Substitutions in an antibody Fv against a bacterial TusA family sulfurtransferase

The target is a bacterial sulfurtransferase of the TusA family, with the sequence: MDVKEDHLLDARGLKCPMPSVKTALALEQLESGGIVKVIIDDPVSRNDLPQWVKGNGHHVLGIEEKDDCVEVYVKKGGG

The starting design is an antibody Fv: VH: EVQLQQSGPELVKPGASVKVSCKASGYTFTKSEMYWVKQSHGKSLEWIGYIFTDTGGASYNQKFKGKATLTVDKSSSTAFMHLNSLTSEDSAVYYCAREGPGDGKLSQYWGQGTSVTVSS VL: DIVLTQSPASLAVSLGQRATISCKASQSINRYFGIVINWYQQKPGQPPKLLIYANSYRASAIPARFSGSGSGTDFTLNIHPVQEEDAATYYCQQISPSQLTFGGGTKLEIK

Predicted complex (target, then binder):
């Protein structure tokens, strides 16, 4: 991704639903349009986190696969 | 080895202010949020707030808005909690805690606690 | 606001038996998701120690005799078999944006 995040959330080692929980905490502090890069390695959360993001009015800008984790770029929606 | 070293005990008078420090080592300070917890003697734990150490953005328990201010100094890997207008109700042990991966799995590390005693 | 009510306030359990600690949430969901509970152990003079996160996952290096369960508003920490070093106060905690809350604590004594 050529997108610069405003906040990095390292959620490796966390199992579902904790990556979504911590993403919610991070988004609370950002203005609309703010970007969080979320790093996850839980197989269930790879599907759960993007679904939670979209279901709560936010945007998944992109997902980057890495050797041992996934990086999810989340943009805070307007509400 | 992750360590959080808090500043020493404080004995202060009502109306004063105190600044508690929490120096972090053994991990990348800016990749983890820091949260602060109050424990009055013989009572449960109360969340004060948390701060993102990369941005300095803080979120507070409504009860502590106006009472506590959280800051960080990235160059010294130190988080601070400032408490103002102290009363006897502020007497407690205050903890800093780090939550996030230290080695690729969930870990929580707590400071040793800072005792604040407000007496006339 | 989400209130966590722990019961009992204290209990005494014989070595090798089961300790059961309850945590009830005042509502089944926060703004974003269902209630998620962490459990902590605290011994006098020490900071809290995370035992269980997200209702049922054991934290690193926590023995299997500690288990968590529950959903909705009712959550439970079980300790079985109870050992002497388990004498401590136990707290539940929920996490939500703008409000993290702790239960009032349950003191476990070994009789």
């Amino acid at each position: 991704m050529d997108v610069k995040e405003d906040h990095l959330l390292d959620a490796r080692g966390l199992k579902c639903p904790m990556p979504s929980v911590k993403t919610a905490l991070a988004l609370e502090q950002l203005e609309s349009g703010g970007i969080v890069k979320v790093i996850i390695d839980d197989p269930v959360s790879r599907n759960d986190l993007p679904q939670w993001v979209k279901g709560n009015g936010h945007h998944v800008l992109g997902i980057e696969e890495k050797d041992d984790c996934v990086e999810v770029y989340v943009k805070k929606g307007g509400g | 080895e992750v360590q959080l070293q808090q500043s020493g005990p404080e004995l202060v008078k009502p109306g004063a202010s105190v600044k508690v420090s929490c120096k972090a080592s053994g991990y990348t300070f800016t990749k983890s949020e820091m949260y602060w917890v109050k424990q009055s003697h013989g009572k449960s734990l109360e969340w004060i707030g948390y701060i993102f150490t990369d941005t300095g953005g803080a979120s507070y328990n409504q009860k502590f808005k106006g009472k506590a201010t959280l800051t960080v100094d990235k160059s010294s890997s130190t988080a601070f909690m400032h408490l103002n207008s102290l009363t006897s109700e502020d007497s407690a042990v205050y903890y800093c805690a780090r939550e996030g991966p230290g080695d690729g799995k969930l870990s929580q590390y707590w400071g040793q606690g800072t005792s604040v005693t407000v007496s006339s | 606001d989400i209130v966590l009510t722990q019961s009992p306030a204290s209990l005494a359990v014989s070595l090798g038996q089961r300790a059961t600690i309850s945590c009830k949430a005042s509502q089944s969901i926060n703004r974003y998701f269902g209630i998620v509970i962490n459990w902590y152990q605290q011994k006098p003079g020490q900071p809290p120690k995370l035992l269980i996160y997200a209702n049922s996952y054991r934290a690193s290096a926590i023995p299997a005799r500690f288990s968590g369960s529950g959903s909705g508003t009712d959550f439970t920490l079980n300790i079985h078999p109870v050992q002497e070093e388990d004498a401590a106060t136990y707290y539940c905690q929920q996490i939500s944006p703008s409000q993290l809350t702790f239960g009032g604590g349950t003191k476990l004594e070994i009789k």

Residues are numbered sequentially along each chain, not by an antibody scheme. All structures here are computed, and each outcome reflects a model's score for the predicted interface, not a measurement.

The Fv straddles the target helix running from M18 to Q29. Heavy-chain E33 and E99 form salt bridges with target K22, while CDR-H2 reaches target H7, L8 and Q29. The light chain covers target M18, V21, A24, L25 and W52, along with the loop at K15 and C16. Each variant is compared with the parent, the best design so far.

1. Problem: Light-chain F33 packs against target V21, A24 and W52, and light-chain S96 grazes L25. What do F33L and S96D do together? Solution: The variant is inferior by the score and is dropped. L33 rests on target P17 instead, and D96 finds no steady partner. Losing the ring from a hydrophobic patch is a plausible cause, but the aspartate may share the blame.

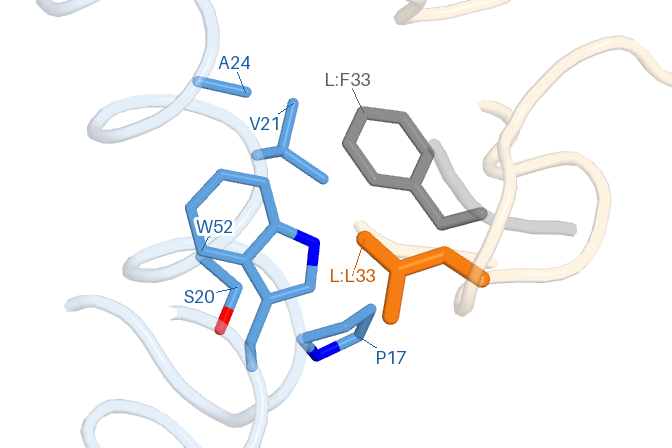
Light-chain F33L near target P17, V21, A24 and W52, with the old side chain gray, the new one orange and target residues blue. Only one of the repeated predictions is pictured each time, with dashes for its possible hydrogen bonds; the text follows the consensus of the predictions, so the two can differ.

2. Problem: Heavy-chain F52, in CDR-H2, lies against target H7, A26 and Q29. How does F52D fare? Solution: By the score it is far inferior, and the parent stays. The model cannot place the Fv with confidence. A short, charged side chain probably cannot cover the surface that the ring does, and is costly to bury.

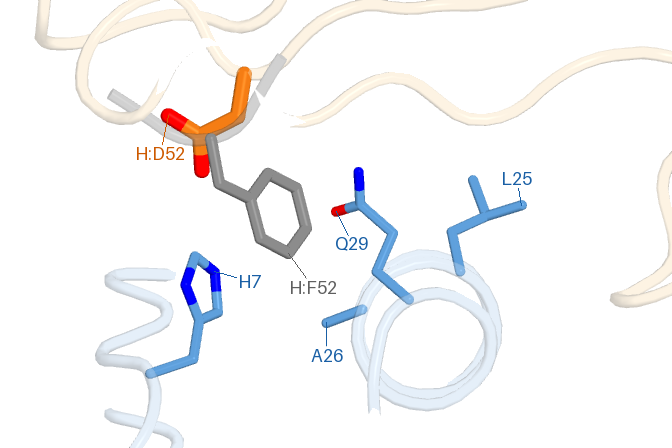
Heavy-chain F52D beside target H7, L25, A26 and Q29.

3. Problem: Heavy-chain S59 rests against target Q29. What follows from S59H? Solution: The score is about level, so serine stays. H59 only brushes target E28 and Q29, suggesting that the larger side chain fits but adds little.

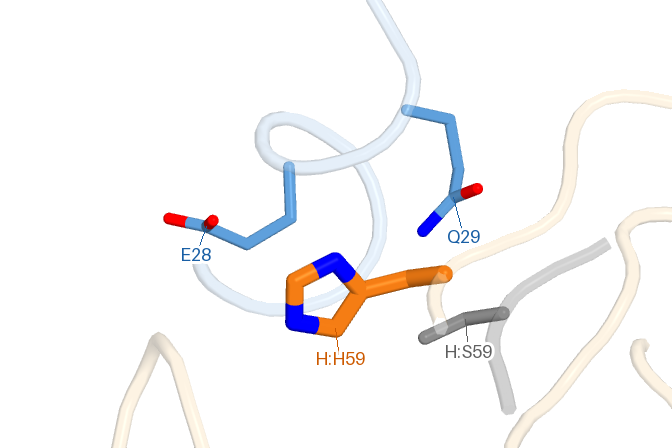
Heavy-chain S59H with target E28 and Q29.

4. Problem: Light-chain A54, in CDR-L2, packs against target M18. What is the effect of A54I? Solution: This variant is far inferior by the score and is discarded. No reliable pose emerges. The likely reason is crowding, if the space beside M18 holds little more than a methyl group.

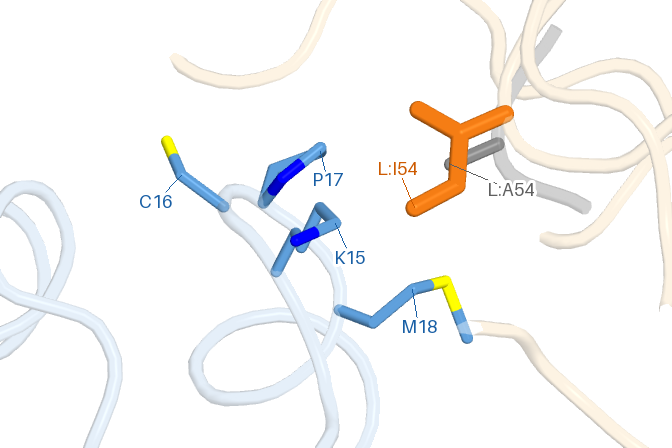
Light-chain A54I near target K15, C16, P17 and M18.

5. Problem: Heavy-chain F52 contacts target H7, A26 and Q29. How does F52Y compare? Solution: It is superior by the score and becomes the parent. Y52 keeps those contacts, adds target L25 and hydrogen-bonds to the backbone of A26. Heavy-chain T55 gains a hydrogen bond to Q29, while heavy-chain K31 and S59 lose their packing on L8 and Q29. Tyrosine seems to preserve the ring's fit while supplying a polar anchor.

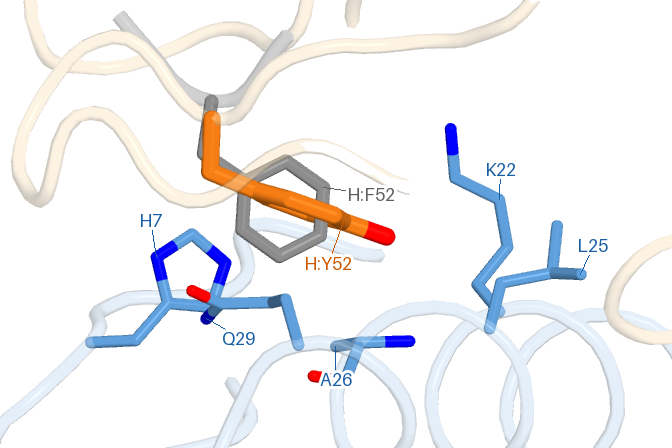
Heavy-chain F52Y among target H7, K22, L25, A26 and Q29.

6. Problem: Heavy-chain T55 touches target H7 and hydrogen-bonds to Q29. What does T55I do? Solution: The score rates it far inferior, and threonine remains. I55 still touches H7 but has no hydroxyl for Q29. Contacts shift elsewhere too: heavy-chain Y50 and light-chain Y32 lose hydrogen bonds to target L25 and W52, while light-chain R31 gains a salt bridge with E28. A larger, nonpolar residue may unsettle the whole fit.

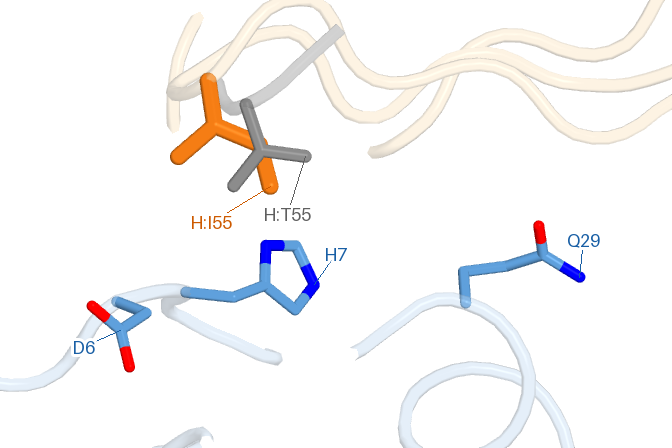
Heavy-chain T55I next to target D6, H7 and Q29.

7. Problem: Heavy-chain S59 now just grazes target E28, and heavy-chain L106, in CDR-H3, packs against L14. What comes of S59P with L106Y? Solution: The pair is superior by the score, and both are carried forward. P59 packs against target Q29, and Y106 spans G13 and L14. Heavy-chain Y52 takes over from Y50 in bonding to the L25 backbone, and K31 returns to L8, close to R12. The heavy-chain T55 bond to Q29 disappears, so it is evidently dispensable. Broader packing may explain the gain, but neither substitution can be credited alone.

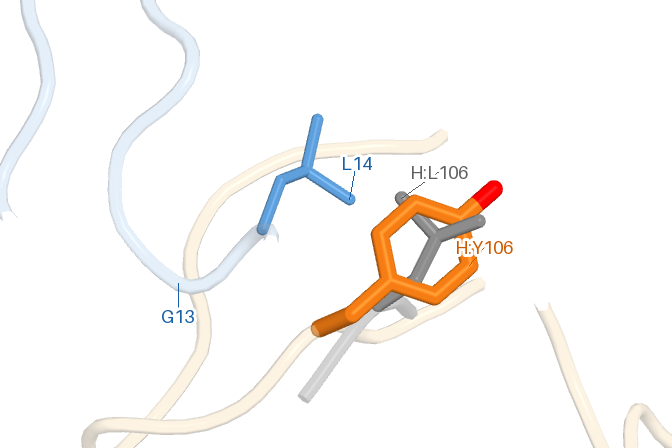
Heavy-chain L106Y with target G13 and L14.

8. Problem: Heavy-chain Y52 packs against target H7, A26 and Q29 and bonds to the backbone of L25 and A26, while heavy-chain Y106 covers G13 and L14. How do Y52I and Y106E fare together? Solution: They are far inferior by the score, and both tyrosines stay. The complex has no dependable pose. Two rings are lost and a charge arrives where a residue packed on leucine, so either substitution could be responsible.

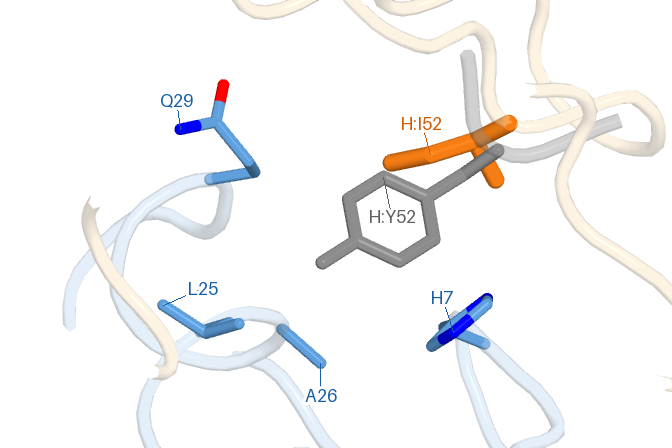
Heavy-chain Y52I laid onto the parent's pose, with target H7, L25, A26 and Q29.

9. Problem: Heavy-chain G100, in CDR-H3, has no steady contact with the target. What happens with G100P? Solution: The result is far inferior by the score, so glycine is retained. P100 barely reaches target L14 and K22, and neighbouring heavy-chain P101 loses its packing on D10 and R12. Proline restricts the backbone and probably denies the loop a shape that glycine allows.

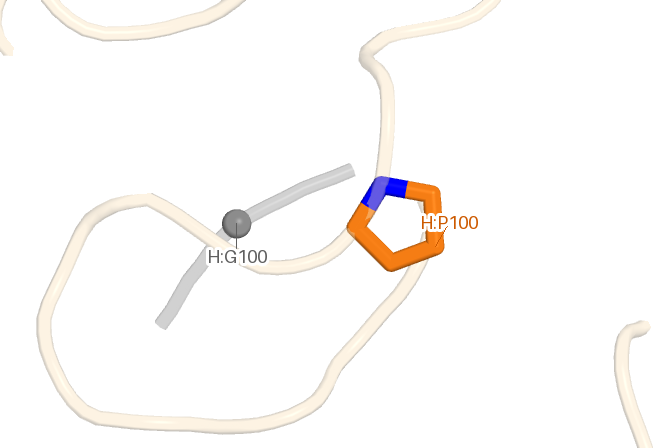
Heavy-chain G100P, with no target residue close enough to be drawn.

10. Problem: Light-chain A54 still sits against target M18. How does A54R compare? Solution: By the score, arginine is far inferior, and alanine stays. Again the model finds no convincing pose. A hydrophobic and a charged replacement both fare badly, which points to size as the shared difficulty.

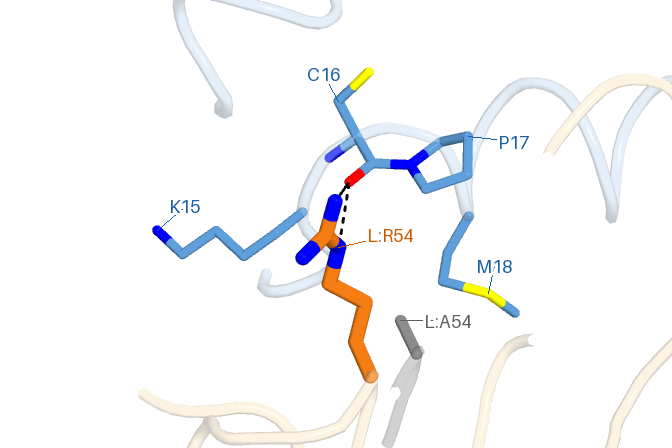
Light-chain A54R near target K15, C16, P17 and M18.

11. Problem: Heavy-chain D54 hydrogen-bonds to target H7 and the backbone of L8. Light-chain Y57 packs against target K15 and bonds to the backbone of C16. What do D54N and Y57N do together? Solution: The variant is far inferior by the score and is set aside. N54 only skims target D6, and N57 keeps K15 but loses the C16 bond. A new bond from heavy-chain Y35 to K22 does not compensate. Losing anchors on both sides of the site is the likely cause, though their shares cannot be separated.

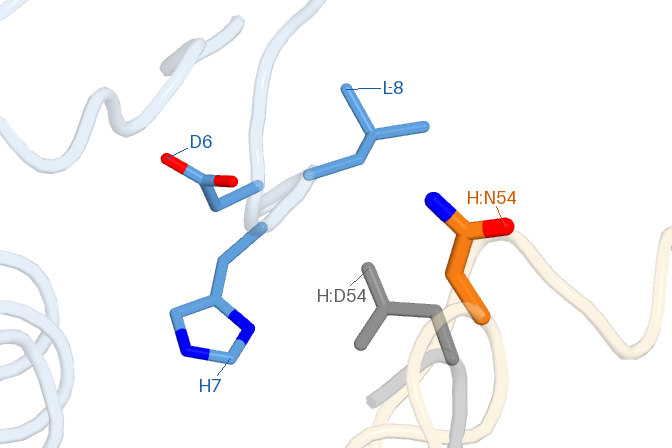
Heavy-chain D54N beside target D6, H7 and L8.

12. Problem: Heavy-chain Y52 contacts target H7, L25, A26 and Q29, whereas heavy-chain G100 has no steady partner. What follows from Y52E with G100P? Solution: The combination is far inferior by the score, leaving the parent unchanged. No trustworthy pose is found. Glutamate may suffer as aspartate did at this position, but G100P alone is already very damaging, so the effect of Y52E is uncertain.

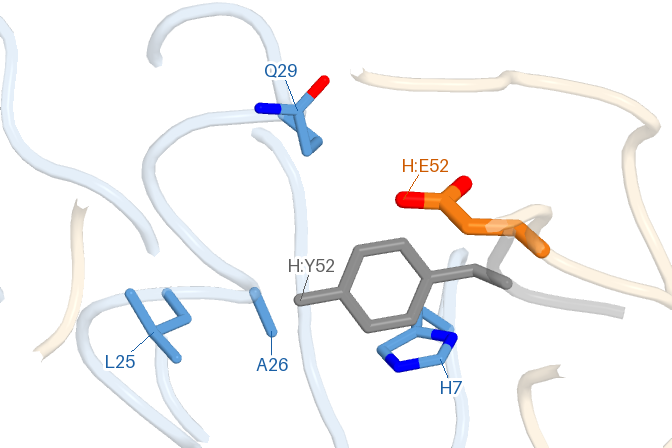
Heavy-chain Y52E laid onto the parent's pose, with target H7, L25, A26 and Q29.

13. Problem: Heavy-chain K31, in CDR-H1, packs against target L8 and lies near R12. What is the effect of K31Y? Solution: Superior by the score, this variant becomes the parent. Y31 packs against both L8 and D10, although heavy-chain Y52 gives up its bond to the L25 backbone. The gain probably comes from removing a positive charge near arginine, from the ring's broader contact, or from both.

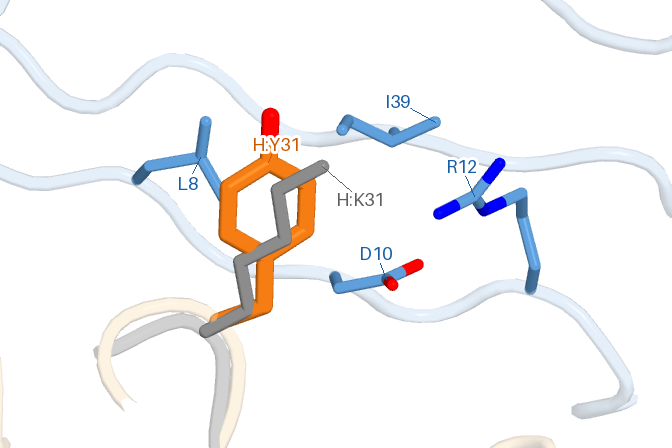
Heavy-chain K31Y with target L8, D10, R12 and I39.

14. Problem: Light-chain V36, in CDR-L1, makes only a glancing contact with target M18. How does V36T fare? Solution: The score is essentially unchanged, and valine is kept. T36 brushes target P17 and M18, and light-chain Y53 loses a bond to the K15 backbone. The similar shapes of valine and threonine probably make them interchangeable at so slight a contact.

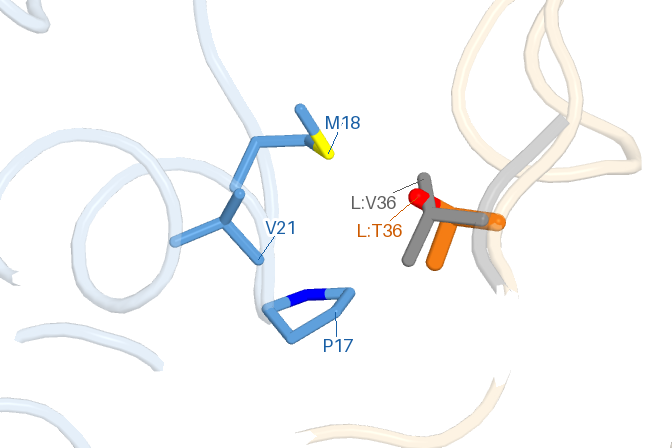
Light-chain V36T near target P17, M18 and V21.

15. Problem: Heavy-chain Y52 packs against target H7, A26 and Q29 and bonds to the A26 backbone. What does Y52W do? Solution: Tryptophan is inferior by the score, so tyrosine stays. W52 of the heavy chain keeps the packing and reaches target L30, but loses the A26 bond. Heavy-chain T55 also leaves H7, and light-chain Y53 loses its K15 bond. The extra bulk apparently does not make up for the hydroxyl.

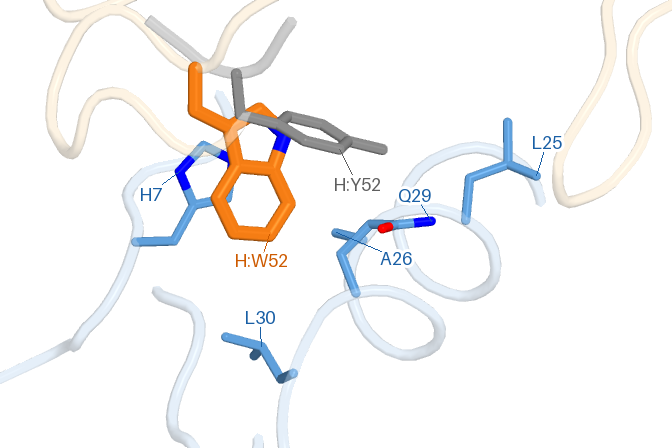
Heavy-chain Y52W among target H7, L25, A26, Q29 and L30.

The best design overall is variant 13, carrying heavy-chain K31Y, F52Y, S59P and L106Y. It is far superior to the start by the score, and its interface is predicted with confidence. Its sequence is: VH: EVQLQQSGPELVKPGASVKVSCKASGYTFTYSEMYWVKQSHGKSLEWIGYIYTDTGGAPYNQKFKGKATLTVDKSSSTAFMHLNSLTSEDSAVYYCAREGPGDGKYSQYWGQGTSVTVSS VL: DIVLTQSPASLAVSLGQRATISCKASQSINRYFGIVINWYQQKPGQPPKLLIYANSYRASAIPARFSGSGSGTDFTLNIHPVQEEDAATYYCQQISPSQLTFGGGTKLEIK

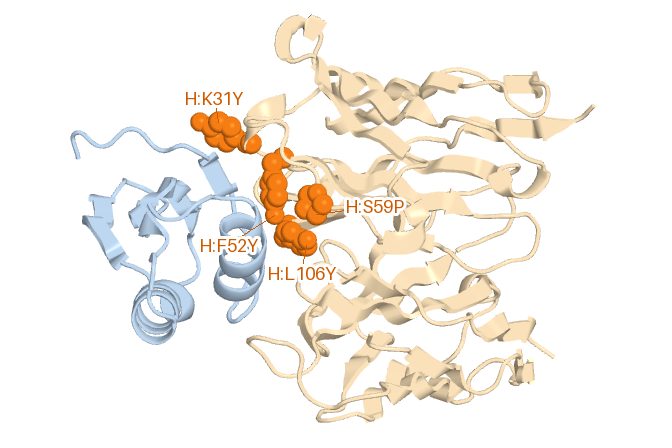
The final complex, with the target pale blue, the Fv pale orange and the side chains that differ from the start as orange spheres.

For this target, the predictions favor an aromatic ring at heavy-chain 52 against target H7, A26 and Q29, with tyrosine the best tried. They also favor tyrosine at heavy-chain 31 over target L8 and D10 and, as a pair, heavy-chain P59 and Y106 against Q29 and L14. Light-chain 54 is best left small beside target M18, heavy-chain 55 as a small, polar threonine, and heavy-chain 100 as glycine.

The modelled interface also rests on heavy-chain E33 and E99 pairing with target K22, heavy-chain D54 bonding to H7 and L8, light-chain Y32 and F33 covering the patch around A24 and W52, and light-chain Y57 reaching the C16 backbone, though none is tested alone. The predictions argue against an acid or tryptophan at heavy-chain 52, bulk beside target M18, isoleucine at heavy-chain 55, proline at heavy-chain 100 and, probably, positive charge near target R12.